The starting design was an 88-residue minibinder with three helices, and it had no well-defined way of sitting on its target, a DUF2158 domain-containing protein from Pseudomonadota. Every structure and binding outcome described here was predicted by computation, not measured.

Target sequence: MNLKPGDVVILKSGGQAMTVAEARADDAVCVWMGEEGDLFRETLPLAVLEAIEVEDEDDDEDEDEDEDEDAESSKVA

Starting design: SMLVMRTITALMEFISALKAMAAAPTSDKAAETAENGLENVSANYKKAKRAATSKRDKEMLKKLLRLLNMGIIILVKLERKREKLLNQ

The predicted pose of the binder on its target:
Amino acid sequence: MNLKPGDVVILKSGGQAMTVAEARADDAVCVWMGEEGDLFRETLPLAVLEAIEVEDEDDDEDEDEDEDEDAESSKVA
Amino acid sequence: SMLVMRTITALMEFISALKAMAAAPTSDKAAETAENGLENVSANYKKAKRAATSKRDKEMLKKLLRLLNMGIIILVKLERKREKLLNQ
């Protein structure tokens, strides 16, 4: 696993995606905002991380690819 | 929902600040604005999360959290680019 700053990772157990701020041989400094809005910075072992594709273009259209896949509730114009 | 709308506004301002930082990576003002924008979204999100009682508000906050974490990806990349340019 070759991580670099800006790569996105997730815990193998699932949960919130995190951004790699620094990659090391056996761990990485990861940054994310928790569900309660706190900013976190934690050094996590690579053994518990899984890299995910970072192809989302930064746009302003608020197109969400949420983890919530429940039924369609409403459309926002 | 007033608190959710404030969080949306803060997120839009953060995204705008990221665009300004991308256009001027070595600008101290642009970088400071982006960092302040992130903290402002965090503060607004916390208030909205604690006050949310409806399913609609909770689901909107989940979407905003994902967008905010995508913004963090961009900010980290821009800070790296800025660091490289300033150290030349």

The first design paired K46->M with R50->K in the binder's second helix and was computed to be unfavorable, so the start remained the running best. Methionine removed a positive charge, while lysine preserved one. That loss may have mattered against such an acidic target, but neither complex was placed reliably enough to show contacts.

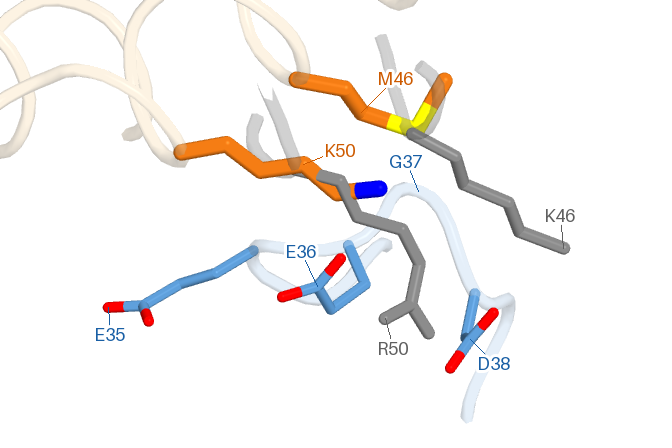
Binder swaps K46->M and R50->K with target E35, E36, G37 and D38, showing old side chains in gray, new ones in orange and target residues in blue. The close-ups each come from a single predicted structure, whose polar contacts are dashed; the text goes by what most predictions agree on, which may be fewer bonds.

In the binder's third helix, K63->A was computed to be neutral and was not kept. The binding mode stayed uncertain, and the lysine's length and charge apparently counted for little.

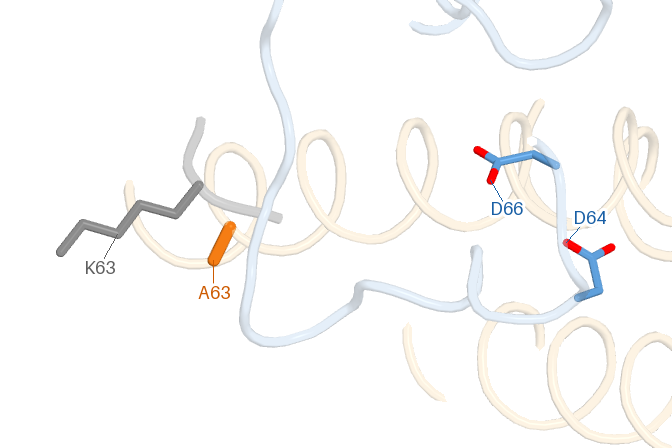
Binder swap K63->A with target D64 and D66.

Combining K46->W in helix 2 with I73->V in helix 3 gave an unfavorable prediction. A bulky aromatic ring replaced a flexible cation, and a branched side chain lost one carbon. Both designs lacking K46 had now fared poorly, although each carried a second swap and neither offered trustworthy contacts.

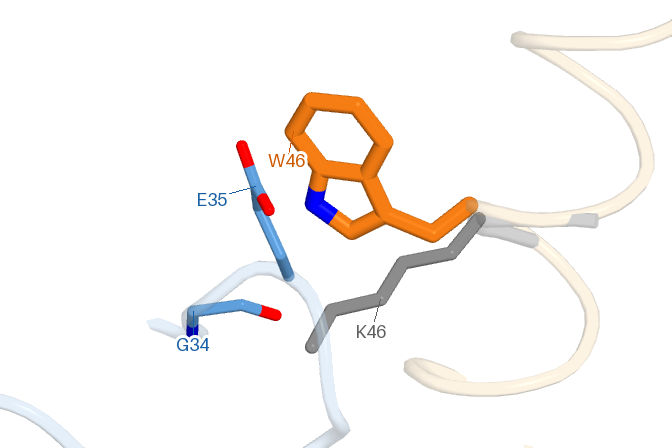
Binder swap K46->W with target G34 and E35, the old binder superimposed on the new pose.

K77->M, alone in helix 3, was computed to be unfavorable. Methionine has roughly the reach of lysine without its amino group, so the charge was plausibly useful here, though no partner on the target could be assigned.

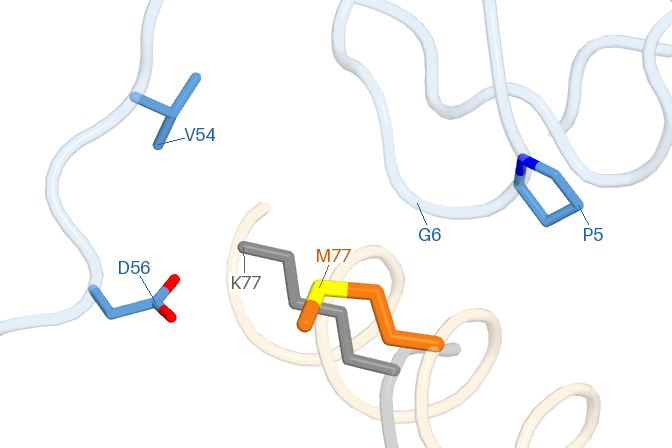
Binder swap K77->M with target P5, G6, V54 and D56.

The next design put two tyrosines into helix 3, E59->Y and I73->Y, and came out as unfavorable in the calculation. Either large ring might have been hard to accommodate, but with the binder's placement unresolved, contacts could not explain the result.

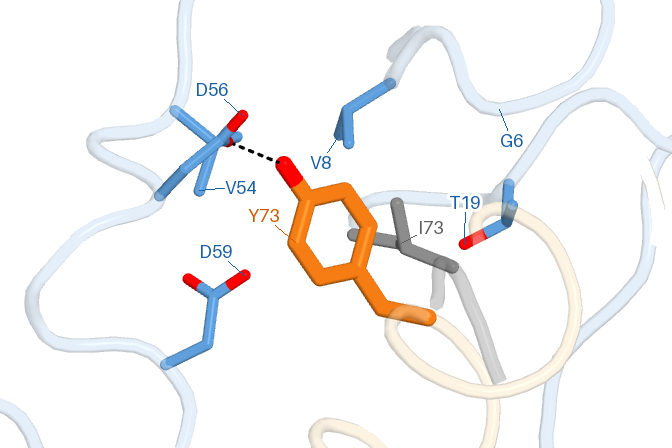
Binder swap I73->Y with target G6, V8, T19, V54, D56 and D59.

With M5->K in helix 1 and E59->R in helix 3, the prediction was essentially unchanged, and the start was retained. Both swaps made the binder more positive, yet it found no definite orientation. General attraction to an acidic target did not seem to be enough.

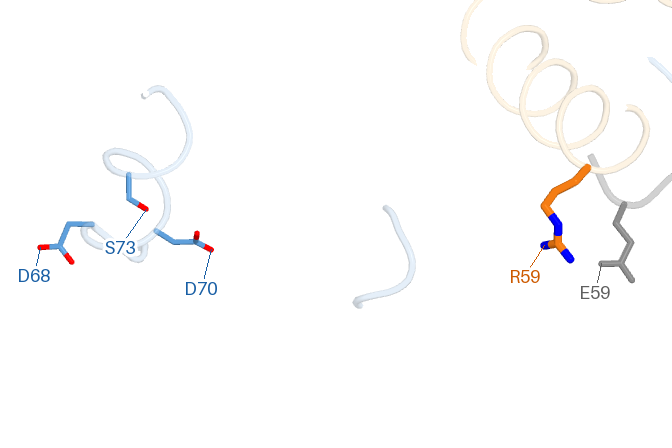
Binder swap E59->R with target D68, D70 and S73.

S42->N in helix 2 and I72->S in helix 3 were together computed to be unfavorable. One enlarged a small polar side chain, and the other exchanged a hydrophobic group for a small hydroxyl-bearing one. Crowding or lost packing could have been responsible, but the docking was too uncertain to tell.

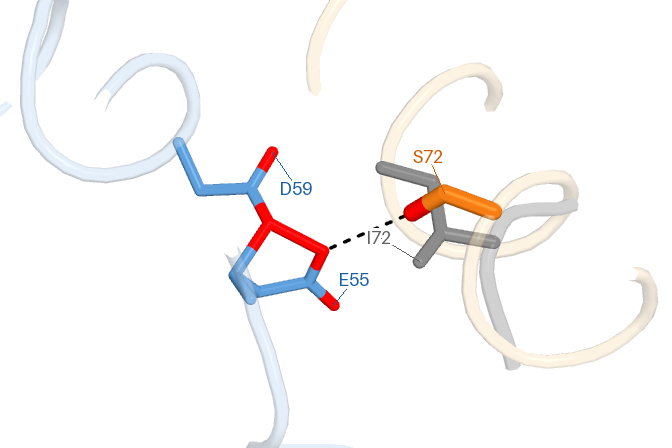
Binder swap I72->S with target E55 and D59, the old binder overlaid on the new pose.

A design carrying K63->H and L65->T, both in helix 3, was computed to be about level with the running best and was set aside. The complex remained ill-defined. Position 63 had again tolerated losing its lysine, and a full leucine at 65 appeared dispensable in this setting.

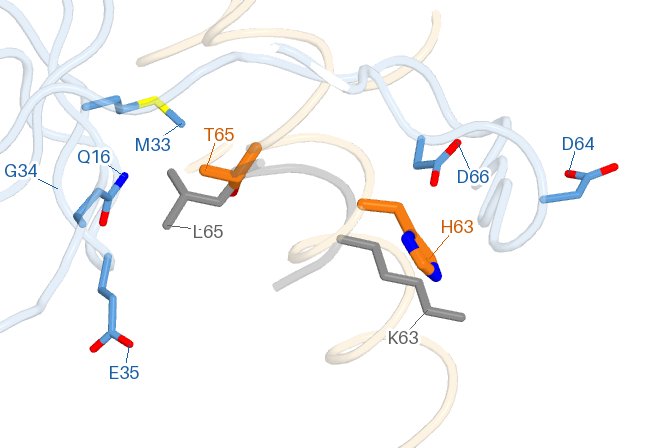
Binder swaps K63->H and L65->T with target Q16, M33, G34, E35, D64 and D66.

For L38->A in helix 2, the computed effect was unfavorable. Alanine suits a helix well, so the likelier cost was the missing hydrophobic bulk. Without a dependable pose, it was unclear whether that bulk served the binder's own fold or the interface.

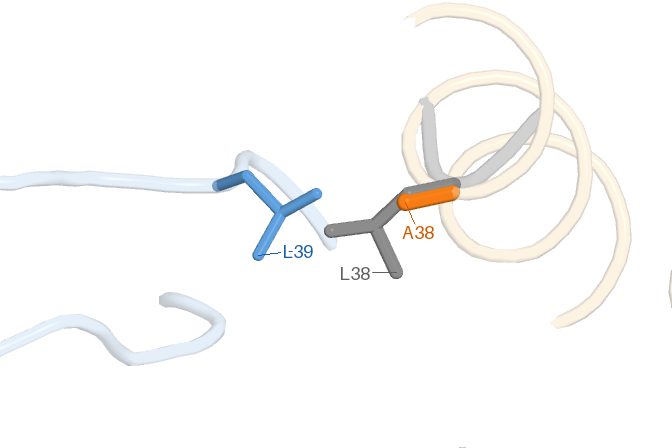
Binder swap L38->A with target L39, the old binder superimposed on the new pose.

K62->R in helix 3 made no appreciable difference to the prediction and was not carried forward. One long, positive side chain presumably stood in for another, and the binder's position was as uncertain as before.

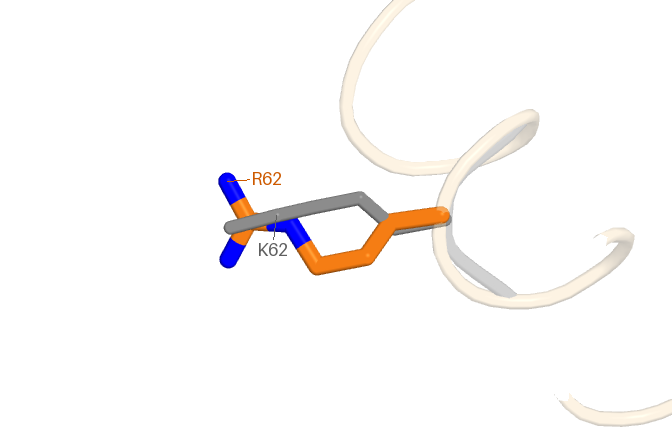
Binder swap K62->R, the old binder overlaid on the new pose, with no target residue near enough to draw.

The helix 2 swap K49->T was computed to be unfavorable. Threonine is short and uncharged, and its branching next to the backbone is awkward in a helix. Any of those properties might have hurt, and there were no reliable contacts to distinguish them.

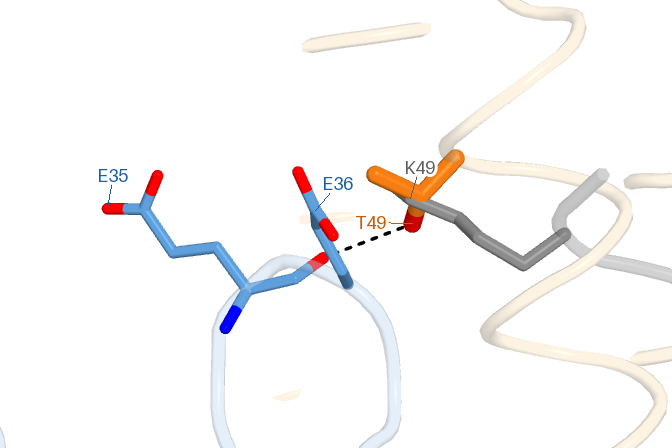
Binder swap K49->T with target E35 and E36.

When E59->R was combined with I72->A in helix 3, the computed result was unfavorable, again without a settled complex. E59->R had earlier been part of a neutral pair, whereas both designs that shrank I72 had lost ground. That cast suspicion on the loss of isoleucine's hydrophobic surface, although no design isolated it.

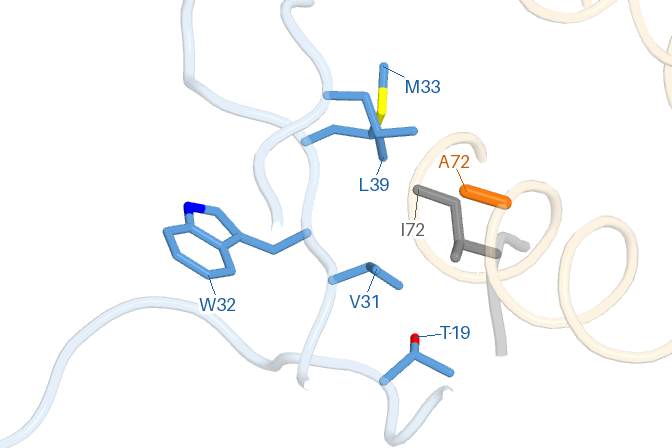
Binder swap I72->A with target T19, V31, W32, M33 and L39.

R80->D, toward the end of helix 3, was computed to be strongly favorable and became the running best. With arginine the binder had lacked a clear placement. With aspartate it took up a defined one, in which D80 rested against P5 in a target loop.

Proline offers no charged partner, and adding an acid against an acidic target would normally look unhelpful, so this contact did not by itself explain the size of the gain. Perhaps the long arginine had obstructed a close approach, or the charge reversal steadied a stretch of helix rich in lysine and arginine.

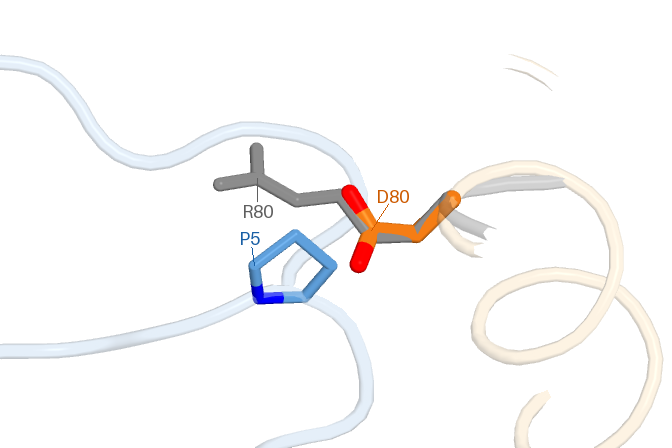
Binder swap R80->D with target P5, the old binder superimposed on the new pose.

On top of D80, A31->P in helix 2 and I73->T in helix 3 were computed to be favorable, and both joined the running best. Position 31 made no persistent contact with the target as either residue. The binder's I73 had lain against target G6, V8, T19 and V54, whereas T73 touched only T19 and formed a hydrogen bond to it. Nearby, the binder's V76 lost its contact with target A21.

Threonine keeps isoleucine's branched shape in a smaller form and adds a hydroxyl, so a specific polar bond to the target strand may have outweighed the broader packing. The proline could also have contributed by altering the binder's backbone, and the two effects were not separated.

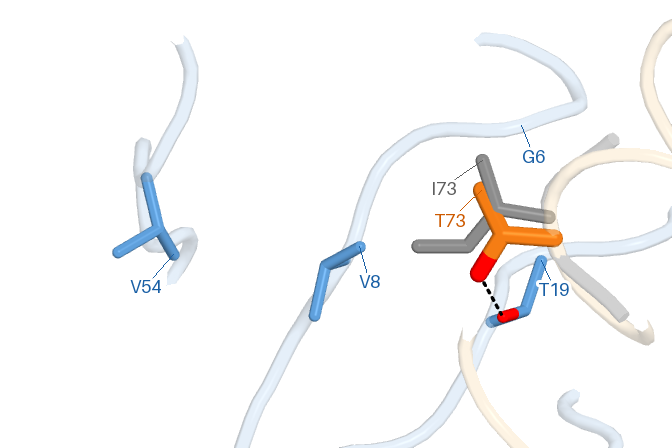
Binder swap I73->T with target G6, V8, T19 and V54.

Introducing Y45->R in helix 2 with N69->R in helix 3 was computed to be strongly unfavorable, and the running best stood. The binder's Y45 had packed against target E36 and G37 while hydrogen bonding to the backbone of E35, and its N69 had bonded to the backbone of target M33. With the two arginines, the defined pose disappeared. Backbone bonds demand the right distance and angle, which arginine probably could not reproduce despite its attractive charge. Either swap, or both, could have done the damage.

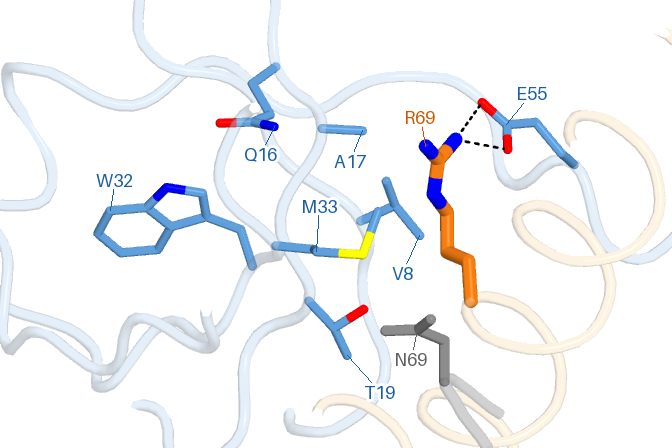
Binder swap N69->R with target V8, Q16, A17, T19, W32, M33 and E55.

E39->H in helix 2 and L68->T in helix 3 gave a favorable prediction, and both were kept. The binder's E39 had made no lasting target contact, but H39 leaned against the target's L39. At binder position 68, threonine preserved leucine's contact with target M33, and the binder's Y45 and N69 now packed against that methionine too.

A histidine ring is a more natural neighbor for leucine than a carboxylate is, and the smaller threonine may have let its neighbors close around M33. The gain could be credited only to the pair.

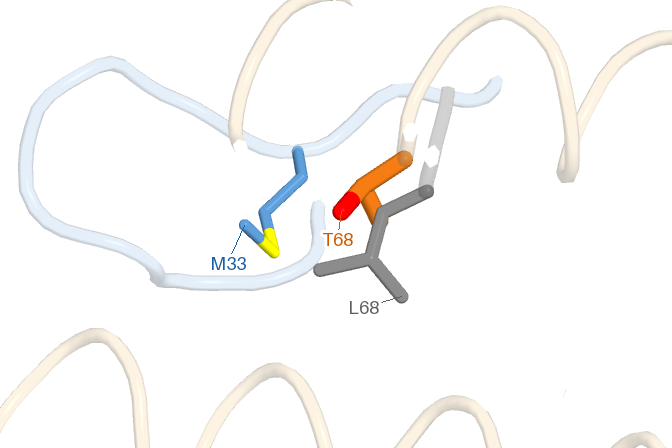
Binder swap L68->T with target M33.

That design was the best overall. It carried A31->P, E39->H, L68->T, I73->T and R80->D, had a confidently predicted interface, and was computed to be far more favorable than the start.

Final design: SMLVMRTITALMEFISALKAMAAAPTSDKAPETAENGLHNVSANYKKAKRAATSKRDKEMLKKLLRLTNMGITILVKLEDKREKLLNQ

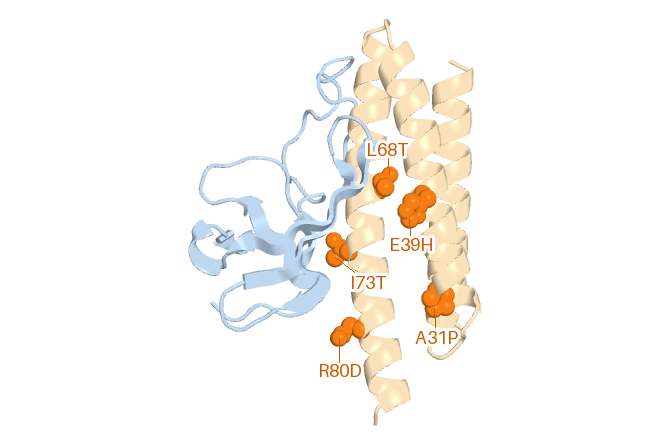
The whole final complex, with the target in pale blue, the binder in pale orange and side chains that differ from the start as orange spheres.

Taken together, the predictions favored a binder that laid helices 2 and 3 across the target's strands and adjoining loops. On helix 2, they favored side chains with packing surface, L38 and H39, against target L39, and a small hydrogen-bonding S42 at the backbone of target G37. The binder's Y45 supplied both a ring for packing and a bond to the backbone of target E35. Long, positive side chains suited the acidic patch there: K46 formed a salt bridge with target D38, and K49 lay against target E36, which may explain why designs without them fared poorly.

On helix 3, the predictions favored L65, T68 and N69 gathered around target M33, with the asparagine bonding to its backbone, and a hydrophobic I72 against target W32. Farther along, a small polar T73 bonded to target T19, V76 touched target P5 and T19, K77 met target G6, and a short D80 sat against target P5.

The changes to avoid, by these predictions, were trimming binder L38, replacing K49 or K77 with the neutral residues tried, and restoring arginine at 80. Paired swaps also argued, less directly, against removing K46, shrinking I72, or putting arginines at 45 and 69. Acidic as this target was, the models favored positive charge only at particular positions, alongside close packing and well-placed hydrogen bonds.